Mutating a nanobody against a Verrucomicrobiota acylphosphatase

Target, acylphosphatase from Verrucomicrobiota (possibly a single domain of the protein): MRSRILYYGRVQGVGFRWNVAEIVKNFQLTGLVQNLPNGSVEVVLEGTDAEIKKASVAIDRKMKRYWTNREMESRNGEAHFSDFSIERRNR

Starting nanobody (both chains are numbered sequentially, with no antibody numbering scheme): QVQLQESGGGLVQAGGSLRLSCAASGRTESIEEVGWFRQAPGTEREFVAAIEASDGSTYYADSVKGRFTISIDKAKNTVYLQMNSLKPEDTAVYYCAAIALNLSGRNGIYWGQGTQVTVSS

Predicted complex (target, then binder):
């Protein structure tokens, strides 16, 4: 399973990506975290449904002072990610 | 790989100042961003500040804006955290962290071992 989570609010420039990457280390998940040009943070989690749910709850809770709304979309499919990365700036 | 070593922590009175240093070694050219985090006993590690290596853009937690300044000396591969107007609430172990390429060629986070900052009233 792969879930894409978009966090809205005051979410950029507050250590959001760093905190997500550290939280995800505690789970058997792959994917990425990155800032988007519209001011949101994108988190992609790939793994079991149970691991994704646990990680997303931990992220929601840790970052709750910064986000005001989030959207989550989940899909089944082949694995797309071999690790979890904190994404570089666009080049 | 990247290795980070913090220094400059210590005991200081409220209202005082300290400068922390984060010396980087290894594949320092792969460093994209350096940040400072802190952790007080019984709390989770919290973001303090970060600086982008490419353009020097800086970011600060609300609790430290106007009091702390992050900077980088690329020639020395060292990032500084200047901490002014210190408060007892700033008491924590301060960790330096870098976003850099891992052995697989993807971005990861590398952490230092931490330096204690204690602010007495």
């Amino acid at each position: 399973m792969r879930s894409r989570i978009l966090y809205y609010g005051r979410v950029q420039g507050v250590g959001f990506r760093w905190n997500v990457a550290e939280i995800v280390k505690n789970f058997q998940l792959t994917g990425l975290v990155q800032n988007l040009p519209n001011g949101s943070v994108e988190v992609v989690l790939e793994g079991t449904d149970a691991e994704i749910k646990k990680a997303s709850v931990a992220i929601d809770r840790k970052m709750k002072r910064y986000w005001t709304n989030r959207e989550m979309e989940s899909r089944n499919g082949e694995a797309h990610f071999s690790d979890f990365s904190i994404e570089r700036r666009n080049r | 790989q990247v290795q980070l070593q913090e220094s400059g922590g210590g005991l200081v009175q409220a209202g005082g100042s300290l400068r922390l240093s984060c010396a980087a070694s290894g594949r320092t050219e792969s460093i994209e961003e350096v940040g400072w985090f802190r952790q007080a006993p019984g709390t989770e590690r919290e973001f303090v500040a970060a600086i982008e290596a490419s353009d020097g853009s800086t970011y600060y937690a609300d609790s430290v804006k106007g009091r702390f300044t992050i900077s980088i000396d690329k020639a020395k591969n060292t990032v500084y955290l200047q901490m002014n107007s210190l408060k007892p609430e700033d008491t924590a172990v301060y960790y330096c962290a870098a976003i850099a390429l891992n052995l697989s060629g993807r971005n990861g986070i590398y952490w230092g071992q931490g330096t204690q900052v204690t602010v007495s009233s």

All structures and effects described here are computed predictions, and none has been confirmed by experiment.

Step 1. Ser104Arg/Asn107Gly, in the nanobody's CDR3 loop, is predicted to strengthen binding. Asn107 lay against target Ile86 and hydrogen-bonded to its backbone, whereas Gly107 makes a backbone-to-backbone hydrogen bond with that residue. Glycine's flexibility may help the loop settle along this target strand. Arg104 only grazes target Ser82, where the serine had no lasting contact, and nanobody Ile109 gains a contact with target Ala21. The credit cannot be divided here, and both mutations enter the running best.

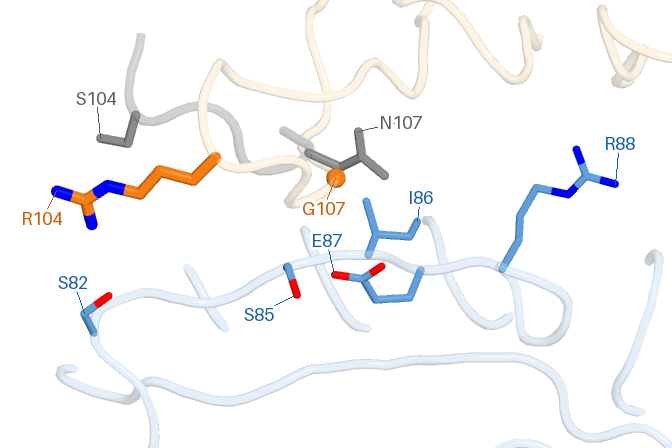
Ser104Arg/Asn107Gly near target Ser82 and Ser85 to Arg88, with old side chains in gray, new ones in orange and target residues in blue. Throughout, dashed lines are the polar contacts of just the one model drawn; the description keeps to bonds found in a majority of the models.

Step 2. With Val34Leu/Leu101Glu, computed binding goes down sharply. Position 34, in CDR1, only skims target Trp18 as either valine or leucine, and position 101, in CDR3, holds no persistent contact before or after. Nanobody Arg104 even gains a salt bridge to target Asp83, so the contacts do not explain the loss. The pair is dropped.

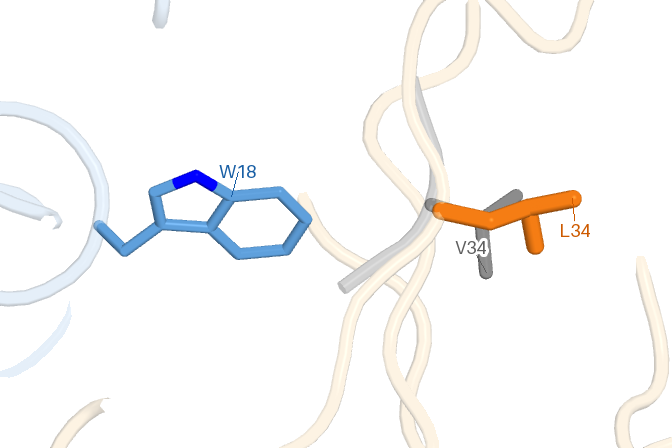
Val34Leu beside target Trp18.

Step 3. Ile99Gly/Gly107Leu is predicted to be very harmful, and the nanobody can no longer be placed reliably on the target. Ile99 in CDR3 bridged target Trp18 and Ile86, a hydrophobic role that glycine cannot fill. Leucine meanwhile adds bulk at 107, where the two backbones met. Either change could be responsible, and neither is kept.

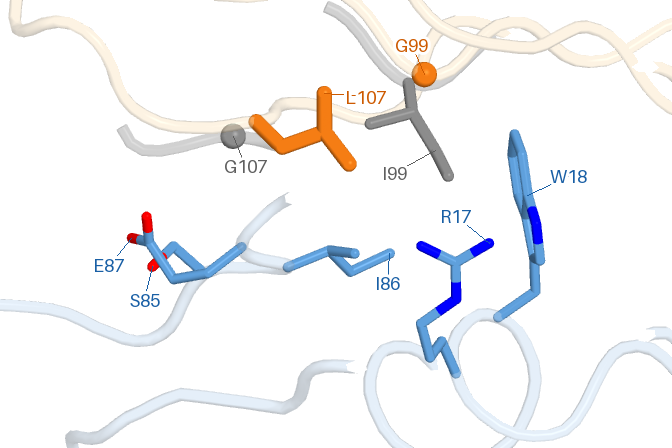
Ile99Gly/Gly107Leu with target Arg17, Trp18 and Ser85 to Glu87.

Step 4. Predicted binding is much weaker with Ala98Phe/Gly107Ser, both in CDR3. The large ring at 98 makes no more than the marginal contact that alanine had with target Trp18. Ser107 still hydrogen-bonds to the backbone of target Ile86, though the bond between the two main chains is gone. The ring may crowd the base of the loop, but its effect cannot be separated from the serine's. The running best stands.

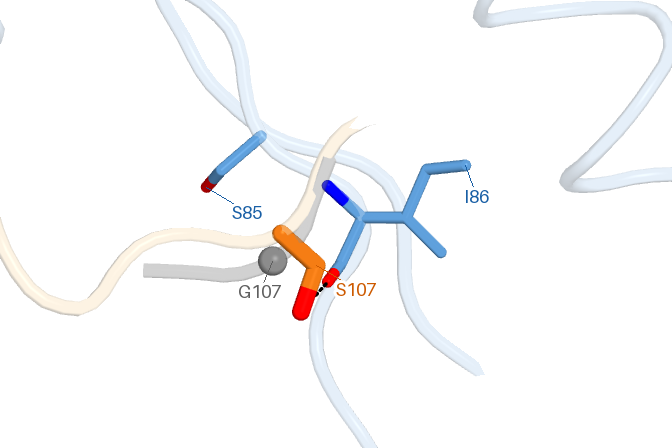
Gly107Ser next to target Ser85 and Ile86.

Step 5. Gly107Asn/Gly108Gln is predicted to be harmless, with no clear gain either. The restored Asn107 rests against target Ile86 and hydrogen-bonds to its backbone and to target Glu87. Gln108, like the glycine before it, only brushes Ile86. Elsewhere, nanobody Glu32 loses its packing against target Arg88, Arg106 its bond to target Gly31, and Ile109 its contact with target Ala21. Gains and losses may cancel, and the pair is not adopted.

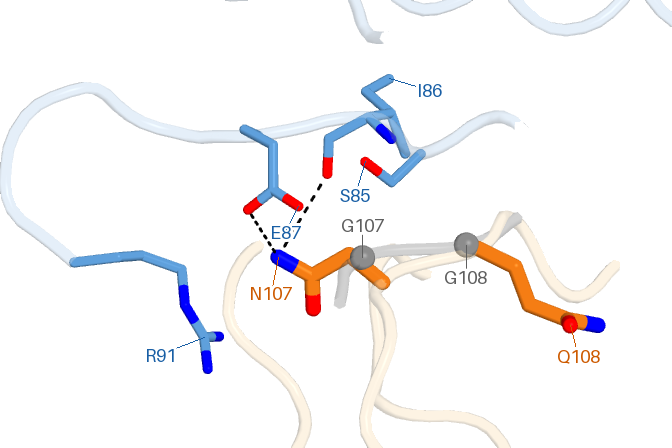
Gly107Asn/Gly108Gln with target Ser85, Ile86, Glu87 and Arg91.

Step 6. Val34Leu alone leaves computed binding essentially unchanged. Both hydrophobic side chains sit at the fringe of target Trp18, so the extra carbon adds little. This points to Leu101Glu as the likely cause of the loss in step 2, perhaps because a negative charge is poorly suited to that part of CDR3. Val34 stays in the running best.

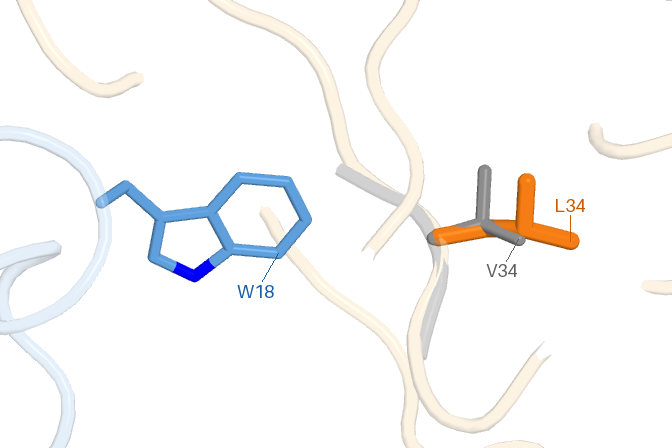
Val34Leu and the nearby target Trp18.

Step 7. Leu101Phe is predicted to weaken binding greatly. Leucine had no regular partner on the target, while phenylalanine reaches target Glu87 and Arg88. At the same time, nanobody Ile109 loses touch with target Ala21. The rigid ring may nudge CDR3 out of its preferred position, a reminder that a new contact need not be a useful one. Leu101 is retained.

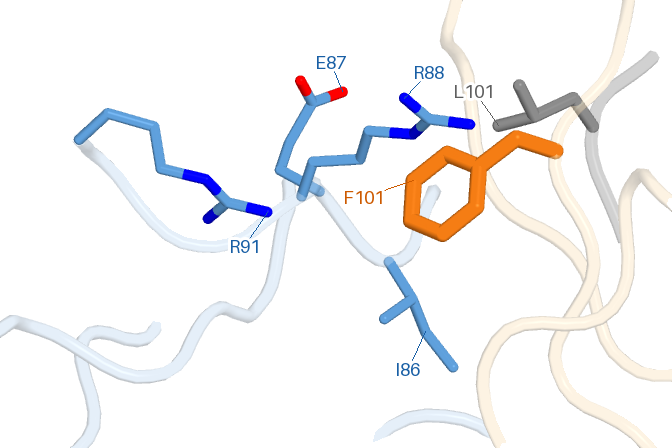
Leu101Phe alongside target Ile86, Glu87, Arg88 and Arg91.

Step 8. Computed binding goes down steeply for Gly35Val/Arg106Gly, and no dependable model of the complex emerges. Arg106 in CDR3 formed a salt bridge with target Asp83, hydrogen-bonded to the backbones of target Gly31 and Asp83, and both bonded to and leaned on target Ser85. Glycine has no side chain to do this work. Valine also adds bulk in CDR1, where Gly35 lay just within reach of target Trp18, so both mutations may contribute. They are discarded.

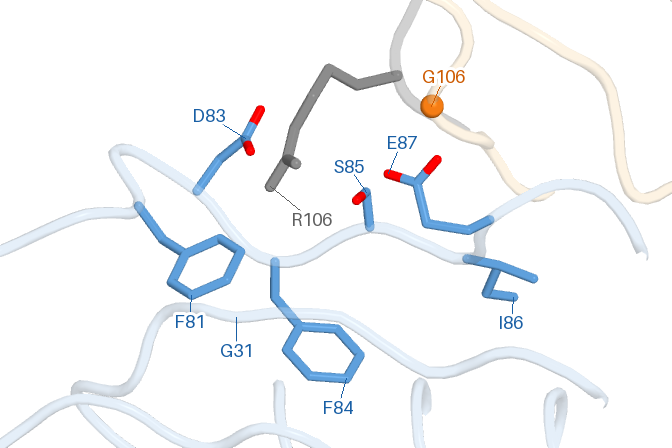
Arg106Gly with target Gly31, Phe81 and Asp83 to Glu87.

Step 9. Arg106Trp is predicted to be strongly harmful. The indole ring spreads across target Leu32, Phe81, Ser85 and Glu87, but the salt bridge to Asp83 and the arginine's hydrogen bonds disappear. Since this is a single mutation, it suggests that the pocket needs a positively charged hydrogen-bond donor and that broad packing is a poor substitute. The running best keeps Arg106.

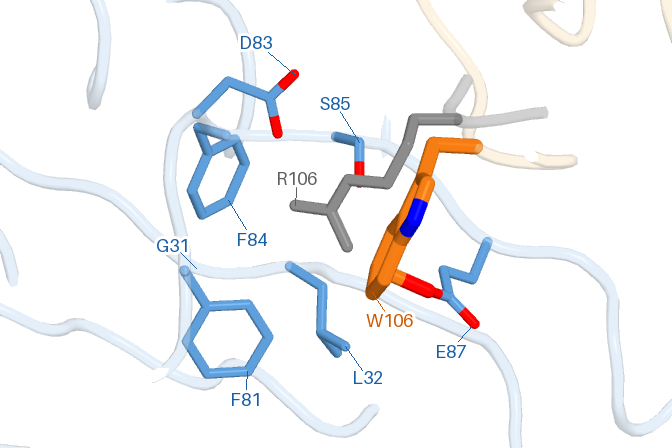
Arg106Trp among target Gly31, Leu32, Phe81, Asp83, Phe84, Ser85 and Glu87.

Step 10. Ile99Leu/Arg104Ala makes predicted binding far weaker. Leu99 touches the same target residues as isoleucine, Trp18 and Ile86, and Ala104 gives up only a glancing contact with target Ser82. Nanobody Arg106 loses its bond to target Gly31, while Glu33 gains one to Trp18. These small shifts hardly account for so large a drop, although isoleucine's branching may fit the site better. Neither mutation is carried forward.

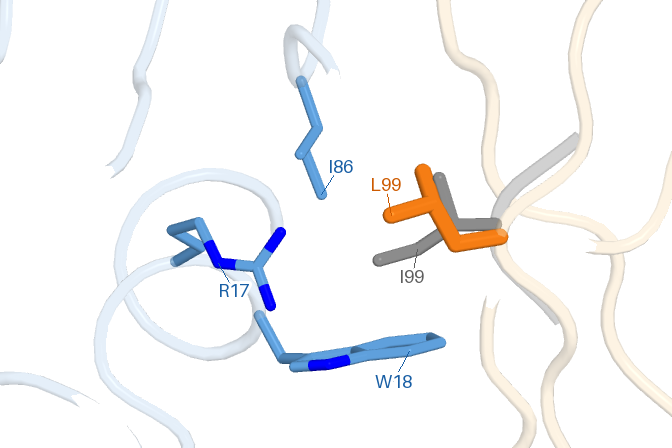
Ile99Leu with target Arg17, Trp18 and Ile86.

Step 11. Glu33Met/Arg106Leu is predicted to weaken binding severely. In CDR1, methionine preserves the packing against target Trp18 but cannot form the glutamate's salt bridge to target Arg17. Leu106 makes only faint contact with target Asp83 and Ser85. Nanobody Arg104 picks up a salt bridge to Asp83, which apparently cannot make up for replacing both charged residues with hydrophobic ones. The running best is unchanged.

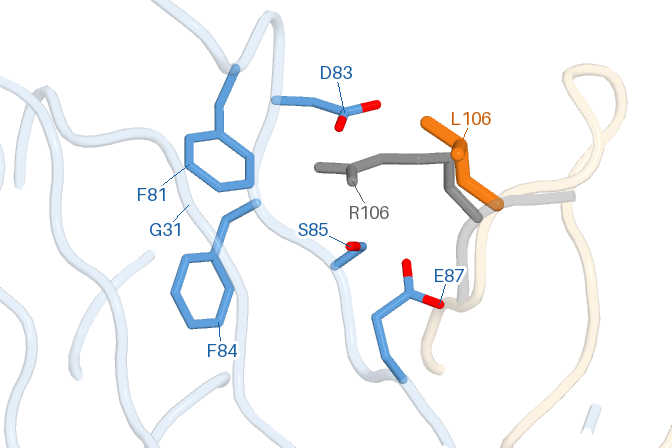
Arg106Leu near target Gly31, Phe81, Asp83, Phe84, Ser85 and Glu87.

Step 12. For Leu101Val/Gly107Ser, computed binding goes down. Ser107 keeps the main-chain bond with target Ile86 and adds further hydrogen bonding and packing there, while valine, like leucine, finds no stable partner at 101. The contacts offer no reason for the decline. Every substitution at 101 so far has been part of a poorer design, so leucine may help shape the loop. The pair is set aside.

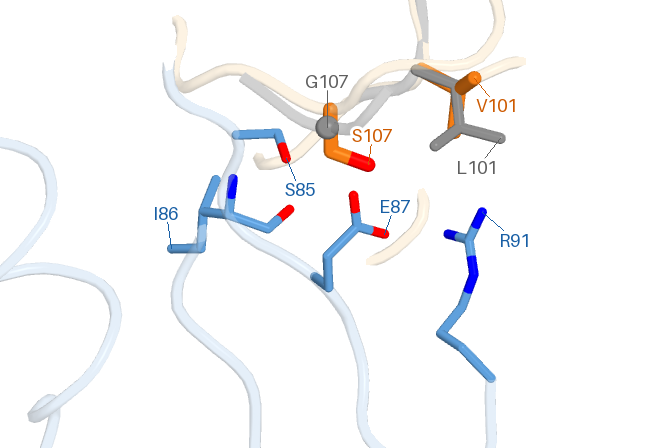
Leu101Val/Gly107Ser with target Ser85, Ile86, Glu87 and Arg91.

Step 13. Glu33Gln is predicted to be harmful. Glutamine is about the same size, still lies against target Trp18 and hydrogen-bonds to it, but lacks the charge for the salt bridge with target Arg17. The neighboring nanobody Glu32 takes over that pairing without restoring predicted binding, and Arg106 loses its bond to target Gly31. Together with step 11, this suggests that the negative charge is best placed at 33 itself, so Glu33 stays.

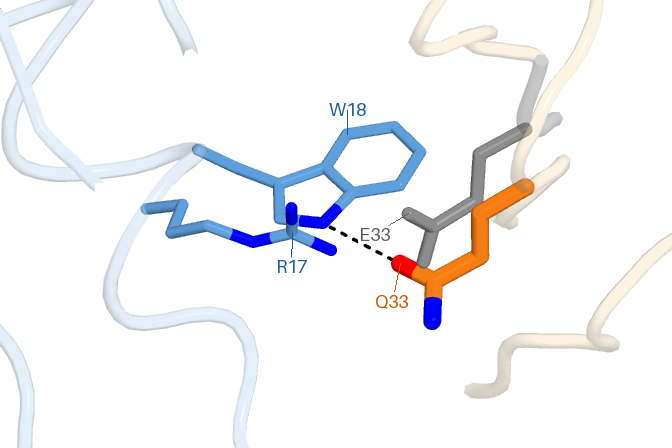
Glu33Gln beside target Arg17 and Trp18.

Step 14. Predicted binding is much weaker after Gly105Gln/Gly107Arg. Gln105 loses the glycine's light touch on target Glu87. Arg107 lies against Glu87 and forms a salt bridge with it, but the backbone bond to target Ile86 is lost. Between them, nanobody Arg106 lets go of target Gly31 and Ser85. Long side chains on both flanks seem to disturb this important arginine, and the glycines are retained.

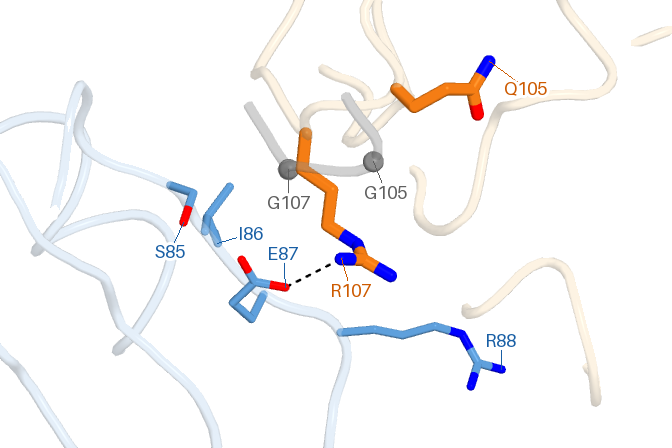
Gly105Gln/Gly107Arg along target Ser85 to Arg88.

Step 15. Glu52Lys/Gly108Gln is predicted to be helpful. Gln108 hydrogen-bonds to the backbone of target Phe84, where glycine merely skimmed Ile86. The charge reversal at 52, in CDR2, involves no lasting target contact, though nearby Tyr59 gains a hydrogen bond to target Trp18. Nanobody Arg106 loses its bond to target Gly31, which therefore appears dispensable. Gln108 did not reach Phe84 when paired with Asn107 in step 5, so its role may depend on its neighbor. Neither mutation is tested alone, and both join the running best.

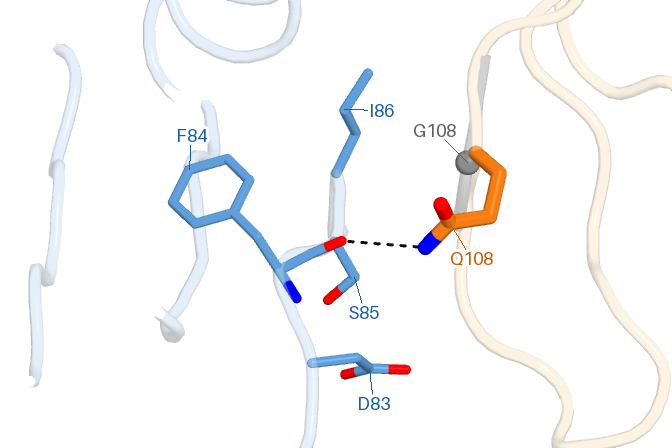
Gly108Gln with target Asp83, Phe84, Ser85 and Ile86.

Step 16. Tyr59Asp/Ile109Arg is predicted to weaken binding drastically, and the nanobody shifts on the target. Tyr59 in CDR2 rested on target Gly13 and hydrogen-bonded to Arg17 and Trp18. Aspartate keeps Gly13, adds target Gly15 and forms a salt bridge with Arg17. In CDR3, Ile109 touched target Trp18, Ala21 and Ile86, whereas arginine engages only Ala21. The nanobody's Glu32 also loses its salt bridge to target Arg88, and Arg45 its backbone bond to target Lys62. A charge in the hydrophobic patch is a plausible cause, though the two mutations are not separated. Both are rejected.

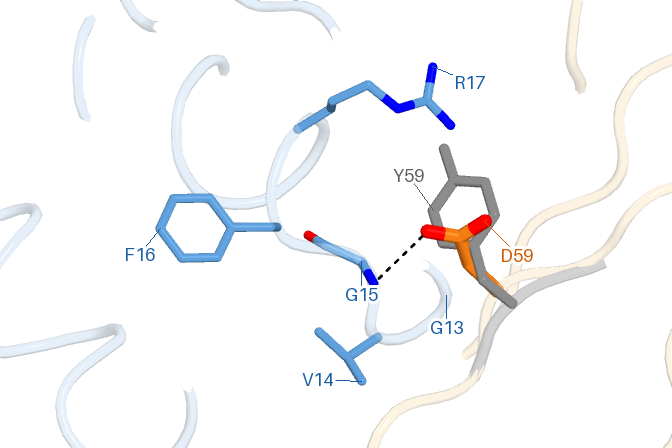
Tyr59Asp near target Gly13 to Arg17, with the old nanobody laid onto the new pose.

Step 17. Arg104Ser, a return to the starting residue, is predicted to be harmless. Only marginal contacts with target Ser82 and Asp83 are lost. This hints that Asn107Gly mattered more in step 1, and Ile99Leu more in step 10, although those comparisons involve different sequences. With nothing clearly gained, the running best keeps Arg104.

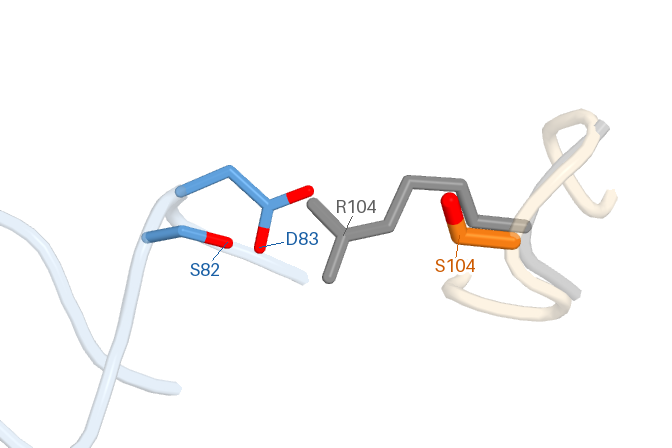
Arg104Ser next to target Ser82 and Asp83.

Step 18. With Thr58Ala, computed binding goes up. Neither threonine nor alanine at this CDR2 position has a sustained contact with the target, so direct interactions do not explain the gain. The smaller side chain might subtly alter how the adjacent Tyr59 is presented. The mutation enters the running best.

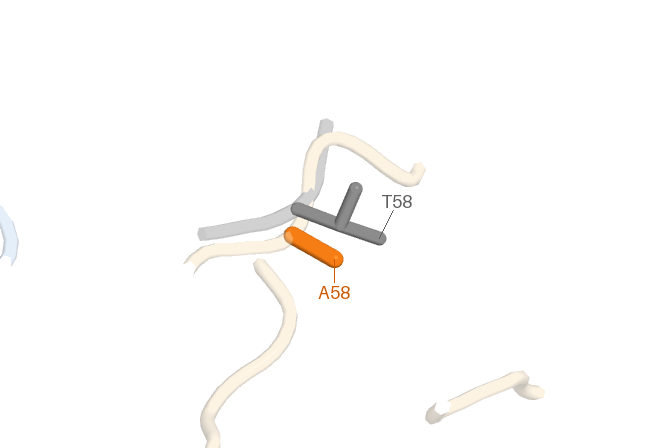
Thr58Ala, with no target residue close enough to be drawn.

The best design overall carries Glu52Lys/Thr58Ala/Ser104Arg/Asn107Gly/Gly108Gln. Its predicted binding is far stronger than that of the starting nanobody, and its interface is modelled with confidence.

Final nanobody: QVQLQESGGGLVQAGGSLRLSCAASGRTESIEEVGWFRQAPGTEREFVAAIKASDGSAYYADSVKGRFTISIDKAKNTVYLQMNSLKPEDTAVYYCAAIALNLRGRGQIYWGQGTQVTVSS

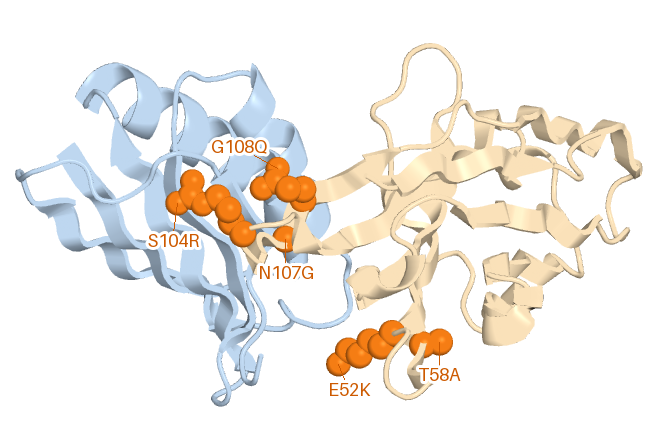
The whole final complex, with the target in pale blue, the nanobody in pale orange and side chains that differ from the start as orange spheres.

The predictions favor a binder that covers target Trp18, in a helix, and Ile86, in a strand, with well-fitted hydrophobic side chains. Nanobody Ile99 and Ile109 touch both, while Phe37, Ala50 and Ala97 complete the setting of Trp18. Around this center, they favor an acid at 33 facing target Arg17 and an arginine at 106 facing target Asp83 and Ser85. A tyrosine at 59 lies over target Gly13 and bonds to Arg17 and Trp18. Along the target strand, the best combination found is glycine at 107, pairing backbones with Ile86, followed by glutamine at 108. Leucine is preferred at 101, where it finally rests against target Arg91.

Other modelled contacts are never mutated, so their importance is untested. Nanobody Glu32 pairs with target Arg88 and Arg91, Glu44 with target Lys62, and Asp62 with target Arg10 and Arg65. Nanobody Phe47 covers target Val14 and Gly15, and Trp111 engages target Glu22.

The predictions argue against neutralizing 33, replacing the arginine at 106, or putting an aromatic or acidic residue at 101. Less directly, because the evidence comes from paired mutations, they discourage altering Ile99 or Ile109 and adding bulk at 35, 98, 105 or 107. Positions 34 and 104 tolerate modest changes. New salt bridges and extra packing often accompany weaker computed binding here, so the favored designs preserve the central contacts and make small adjustments around them.